User: How does a nanobody grip a site where exposed aromatic rings, which favor burial, lie among polar side chains that need hydrogen-bond partners? The target is a DUF695 domain-containing protein from Bacteroidota.

Target: MAKARCFDIALIKFKEIQNRFPHLIMTLDYDDEFVDLSMEIPKQSGIDFDICLNLQNEDELHIVTNYLWCQFFSAHSELLVEKFFESVVGLINGNYRILQYVRNDEVYKAFLQKPKDDNWETIYKGYQKIRMPWTTVKKNVIQNGKDSKLITIHKVNS

Starting nanobody: QVQLQESGGGLVQAGGSLRLSCAASGSSISSYAMGWYRQAPGKQRELVAHSKDEDGLSYADSVKGRFTISRDNAKNTVYLQMNSLKPEDTAVYYCNAMVDRRGEGPRNYWGQGTQVTVSS

The predicted pose of the binder on its target:
Amino acid sequence: MAKARCFDIALIKFKEIQNRFPHLIMTLDYDDEFVDLSMEIPKQSGIDFDICLNLQNEDELHIVTNYLWCQFFSAHSELLVEKFFESVVGLINGNYRILQYVRNDEVYKAFLQKPKDDNWETIYKGYQKIRMPWTTVKKNVIQNGKDSKLITIHKVNS
Amino acid sequence: QVQLQESGGGLVQAGGSLRLSCAASGSSISSYAMGWYRQAPGKQRELVAHSKDEDGLSYADSVKGRFTISRDNAKNTVYLQMNSLKPEDTAVYYCNAMVDRRGEGPRNYWGQGTQVTVSS
């Protein structure tokens, strides 16, 4: 059945993540009341922020951090399952970053990014709030193993 | 546990309007971040509009200025007003309730969906 297949796919990927990083504490939970499967990767030596992974509603893969919530619809897609896996590995090993745009001390959009050449490629966009184009914007970069930075950005109307 | 029931979908001509409703039961919508997602055949489900609370609203770029999410806590109902509809808006629209429980990650609850078809 497609439902049982997605659970098995998620479980295999969660265990592959554990096996990739055997030195990290990752707690797998099959008995969660609200999700089909979860794995907690708490802040610890080598991990600067909590990462929670889960499978919900039979086929939804989620990466949850305090800085960005990524939702992958769905585990029926091999491409999306691989994107989920690579994103988790990239967040853990510090190759990927989360970029937040901040206005008036409030995050209004956020991106998960991987390196591409000498720059960054956005691979997941969080949803966006309405922003007035003349408002001063700051960047906040979250990357495991790196200090968080706020950078003021001046946008030119174009 | 919250249960969600969408209504108001149907067939409409391009340029027309529809108002979707999402009636919630079993729990108050004031306890959830409420949203509307849509999914066209062969495509990924995508966020359309989100109401973080009574004042925190956000929209996908593709619907800004045309769609409005609102909530009525007294009726325990969330709405999506869709104006200036385009054929590209054709999809099943899902009501969503989200809550983040500490240490467990976010929880998504979904309605059954309502079909919106925009003809040219």

Expert: It has to cover the rings while satisfying the polar groups. Here the binder's CDR3 lies against target F34, V64 and W69 and hydrogen-bonds to Q56, N57, E60 and Q71. Its framework covers target F73, and CDR2 meets the target's Y127 to I130 stretch. Numbering runs sequentially along each chain, without an antibody scheme. All structures and binding effects here are computed estimates that would need experimental confirmation.

User: What happens with S58→N in CDR2 and N108→G in CDR3?

Expert: Binder S58 rests against target Y127, Q128 and K129. Binder N108 hydrogen-bonds to target E60 and Q71, makes backbone hydrogen bonds with Q56 and N57, and touches W69. The mutant ranks worse, with no reliable pose. Glycine removes the amide and loosens the backbone, a plausible cost, though either mutation could be responsible.

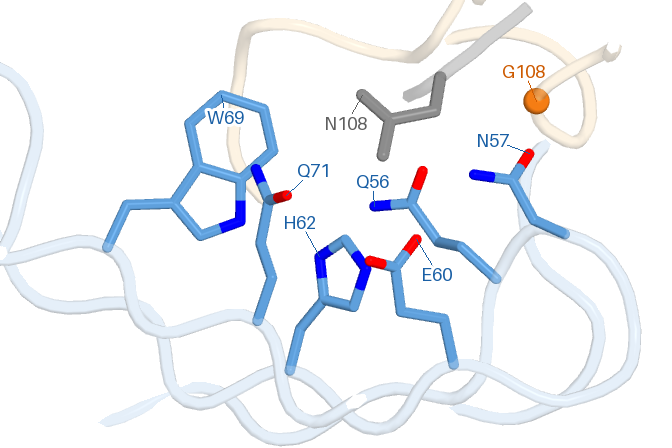
Binder N108→G near target Q56, N57, E60 and Q71, with the old side chain gray, the new orange and target residues blue. Each close-up shows one of several predicted models, with close polar atoms joined by dashes; only those that persist from model to model count as bonds in the text.

User: And K52→R with R107→K?

Expert: K52 in CDR2 has no stable contact, while R107 in CDR3 leans on target F34. Predicted binding is weaker, and the placement is uncertain. Both swaps conserve charge, so shape may matter: lysine lacks arginine's flat, ring-stacking guanidinium.

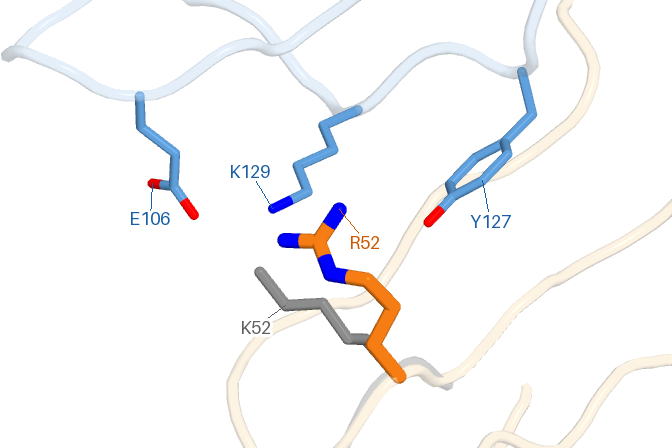
Binder K52→R near target E106, Y127 and K129, with the designs overlaid.

User: How about Y59→F, G103→K and R107→T?

Expert: Y59 in CDR2 pairs its backbone with target Q128 and touches I130. In CDR3, G103 has no steady partner and R107 covers target F34. This mutant underperforms in silico, without a dependable pose. Phenylalanine could keep the backbone pairing, whereas threonine may be too short to cover F34.

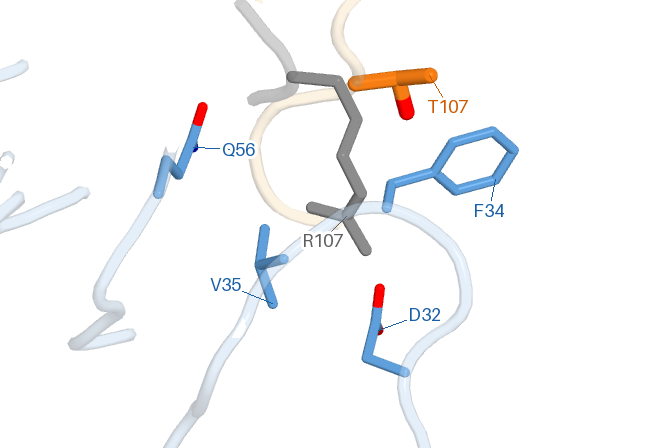
Binder R107→T near target D32, F34 and V35.

User: Suppose R107→T comes with L57→V and N108→R?

Expert: L57 in CDR2 only grazes target K129, R107 meets F34, and N108 bonds to the polar cluster around E60 and Q71. The combination is predicted to diminish binding, and no clear pose emerges. Arginine might complement target E60 in charge, but is probably too long to reproduce asparagine's geometry.

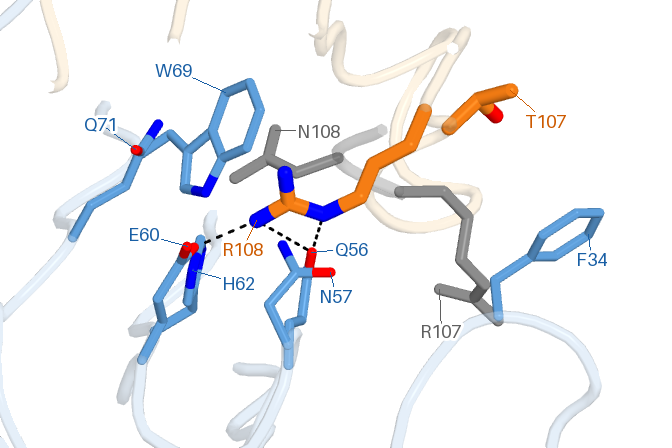
Binder N108→R and R107→T near target F34, Q56, E60 and Q71.

User: What about L57→I, R107→Q and Y109→W?

Expert: L57 brushes target K129. In CDR3, R107 lies on target F34 and Y109 just reaches it. The mutant is less likely to bind, by the model, which cannot place it reliably. Losing arginine or crowding the loop with tryptophan could each contribute.

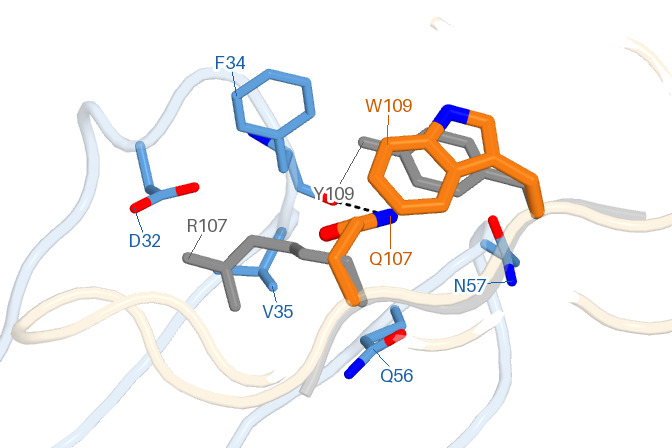
Binder R107→Q and Y109→W near target F34, V35 and N57.

User: And K52→R paired with R107→N?

Expert: K52 lacks a lasting partner, and R107 sits against target F34. The pair ranks worse, with an unresolved pose, so the starting nanobody remains the working design. Lysine, threonine, glutamine and asparagine may all cover F34 less well than arginine, but each comes with other mutations.

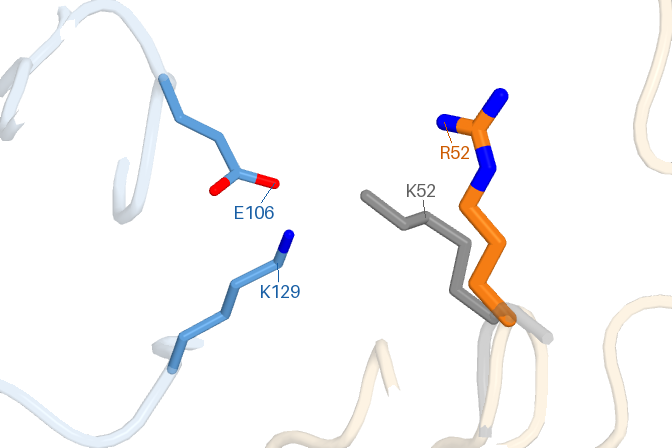
Binder K52→R near target E106 and K129, with the designs overlaid.

User: What do Y32→H and S58→D do?

Expert: Y32 in CDR1 makes no consistent contact, and S58 touches target Y127, Q128 and K129. Together they are predicted to boost binding, and this becomes the working design. The pose shifts. D58 forms a salt bridge with target K125 and stays against Y127, while H32 still has no partner. Binder M98 gains contact with target Q71, but binder Y37 loses its bond to Q71 and binder Q44 leaves target L80. The charge pair may help, though its effect is not isolated.

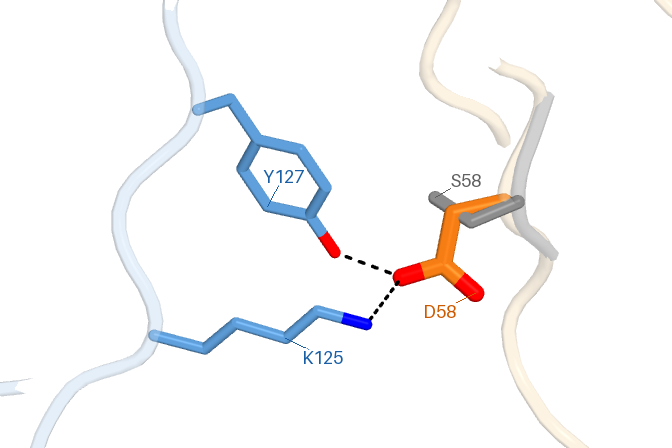
Binder S58→D near target K125 and Y127, with the designs overlaid.

User: How do D55→S, L57→T and E104→G fare?

Expert: In CDR2, D55 skims target M132 and L57 now has no steady contact. E104 in CDR3 lies against target F34. The mutant outperforms in silico and is the new working design. In another shifted pose, T57 lightly touches target Q128, K129 and I130, while S55 and G104 have no regular partners. Binder R101 gains target F34, Q44 regains L80, and D58 meets Q128. Binder M98 and N108 lose contact with target Q71 and H62, respectively. Shedding acidic side chains may suit the target's acidic surroundings of F34, but the mutations cannot be separated.

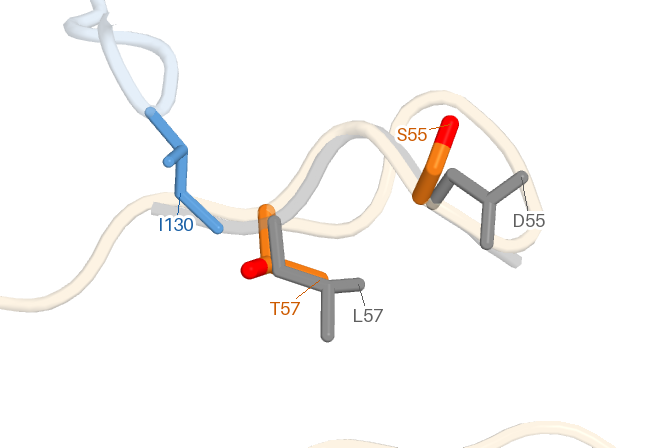
Binder L57→T and D55→S with target I130, the designs overlaid.

User: What of D100→R and N108→S, both in CDR3?

Expert: D100 has no stable contact, while N108 bonds to target Q56, N57, E60 and Q71 and touches W69. Predicted binding is weaker. R100 bonds to the backbone of target T65 and lies on W69. S108 keeps the other bonds but loses E60 and W69. Binder D53 gains a salt bridge to target K129 and M98 touches Q71, while binder L47 leaves target Y127. Serine's shorter reach may cost more than the new contacts repay.

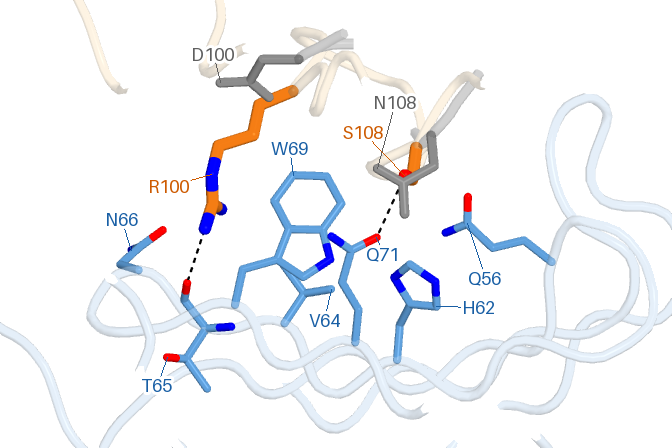
Binder N108→S and D100→R near target Q56, T65, W69 and Q71.

User: And N108→S with K52→L and T57→L?

Expert: K52 grazes target K129, T57 brushes Q128 to I130, and N108 holds the polar cluster. This mutant ranks far worse. L52 settles against target Y127 and K129, L57 finds no steady partner, and S108 again misses E60 and W69. The binder's D53 salt bridge appears and its L47 contact goes, as before. The leucines may add to serine's cost, though the contacts do not explain so large a drop.

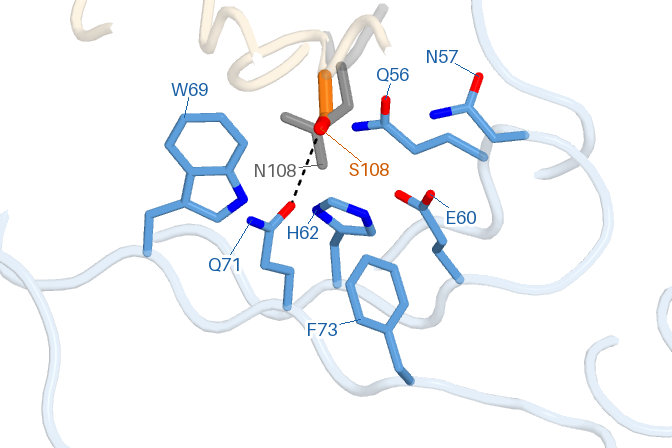
Binder N108→S near target Q56, E60, W69 and Q71.

User: What happens with D58→F and G103→R?

Expert: D58 now touches target Y127 and Q128 and bonds to the Q128 backbone, while G103 has no regular contact. The mutant is more likely to bind, by the model, and takes over as the working design. F58 lies against target Y127, and R103 just reaches target E40. Ring-to-ring contact may outweigh the lost hydrogen bond, and arginine may add electrostatic attraction. Neither can be credited alone.

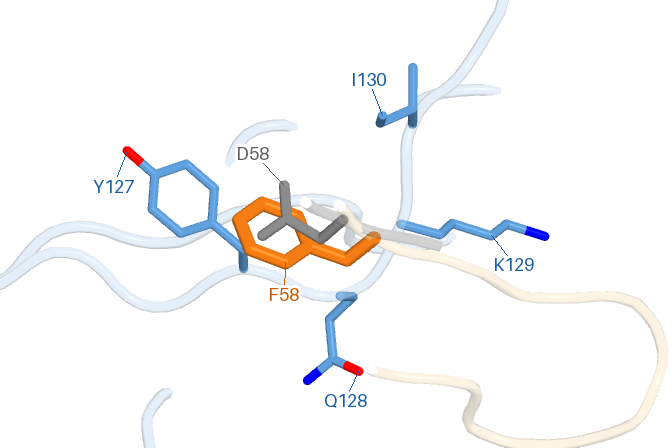
Binder D58→F near target Y127, Q128, K129 and I130.

User: How about F58→M with N108→A?

Expert: F58 rests on target Y127, and N108 bonds to the polar cluster. Predicted binding is much weaker, with no trustworthy pose. Methionine gives up the ring and alanine the side-chain hydrogen bonds, so both regions may suffer.

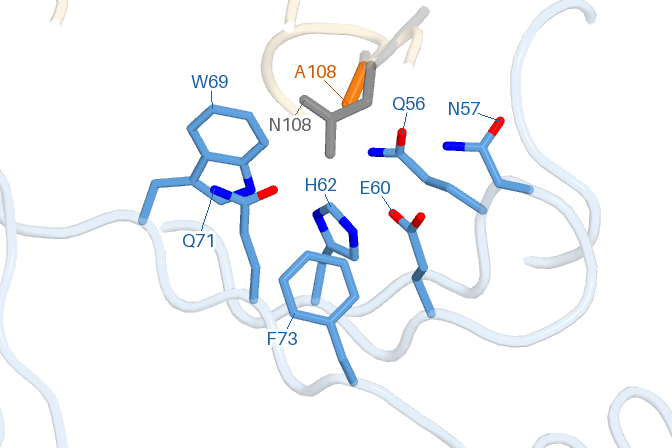
Binder N108→A near target Q56, N57, E60 and Q71.

User: And just T57→L with N108→S?

Expert: T57 lightly contacts target Q128 to I130, and N108 links Q56, N57, E60 and Q71. The mutant underperforms badly in silico and cannot be placed reliably. This pair also fares poorly alongside K52→L, suggesting that K52→L is not needed for a large loss.

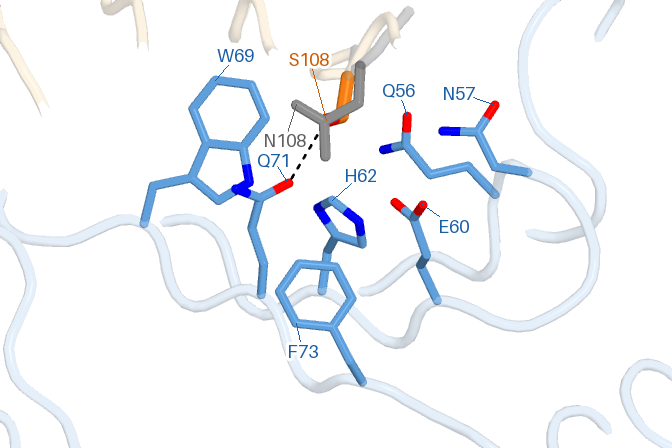
Binder N108→S near target N57, E60, W69 and Q71.

User: What about M98→F, R107→P and Y109→H in CDR3?

Expert: M98 lies on target W69. R107 covers target F34 and now bonds to its backbone, while Y109 has no steady partner. These mutations are predicted to diminish binding sharply, leaving the pose undefined. Proline cannot donate that bond and restricts the loop, and phenylalanine may fit W69 less readily than flexible methionine.

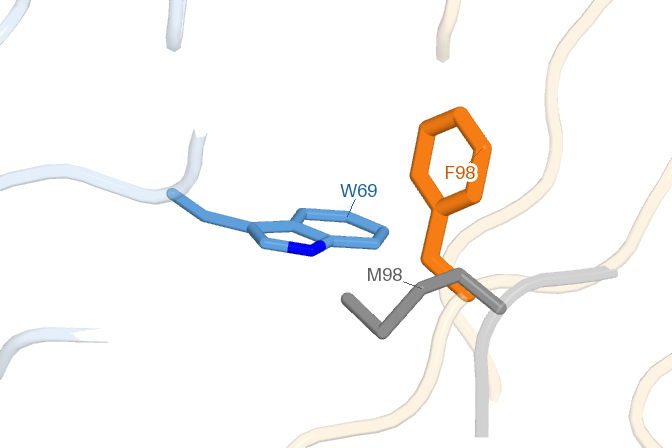
Binder M98→F near target W69, with the designs overlaid.

User: And R103→Y with P106→L?

Expert: In CDR3, R103 skims target E40. P106 nestles against target V64 and W69 and makes a backbone hydrogen bond with Q56. The mutant ranks far worse, without a credible pose. Leucine stays hydrophobic but lacks the rigidity that probably shapes this loop. Losing the charge near E40 could also matter.

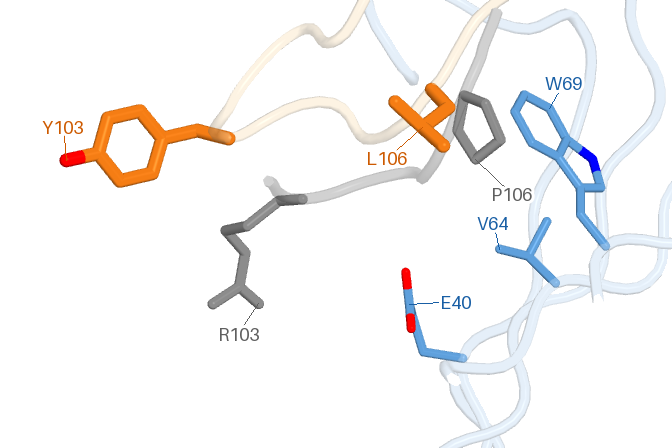
Binder P106→L and R103→Y near target E40, V64 and W69.

User: Which design comes out best overall?

Expert: The one carrying Y32→H, D55→S, L57→T, S58→F, G103→R and E104→G. Its predicted binding is far stronger than the starting nanobody's, with moderate confidence in the interface.

Final nanobody: QVQLQESGGGLVQAGGSLRLSCAASGSSISSHAMGWYRQAPGKQRELVAHSKDESGTFYADSVKGRFTISRDNAKNTVYLQMNSLKPEDTAVYYCNAMVDRRRGGPRNYWGQGTQVTVSS

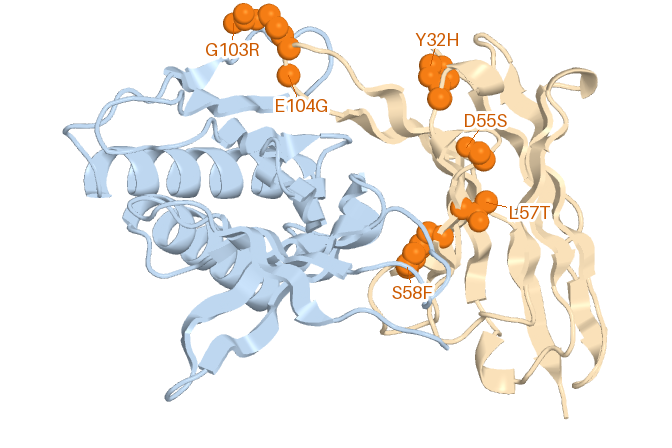
The whole final complex, with the target pale blue, the binder pale orange and side chains that differ from the start as orange spheres.

User: So what does this target want from a binder?

Expert: The predictions favor covered rings around a closely matched polar center. Binder N108 supplies a compact amide for target E60 and Q71, with framework W110 and Y37 also bonding to those residues. Rigid P106 and flexible, nonpolar M98 cover target W69, while the long arginines R101 and R107 cover target F34. Framework Y37, R45 and W110 shield target F73. In CDR2, aromatic F58 and Y59 meet target Y127 and I130, and H50 bonds to the backbone of target Q128.

The favorable changes lie mostly around the edge, with small polar residues at binder positions 55 and 57, an aromatic at 58 and less negative charge in CDR3. The predictions argue against replacing binder P106, R107 or N108, even with similar side chains. Because every mutant combines mutations, these preferences for individual positions remain inferences.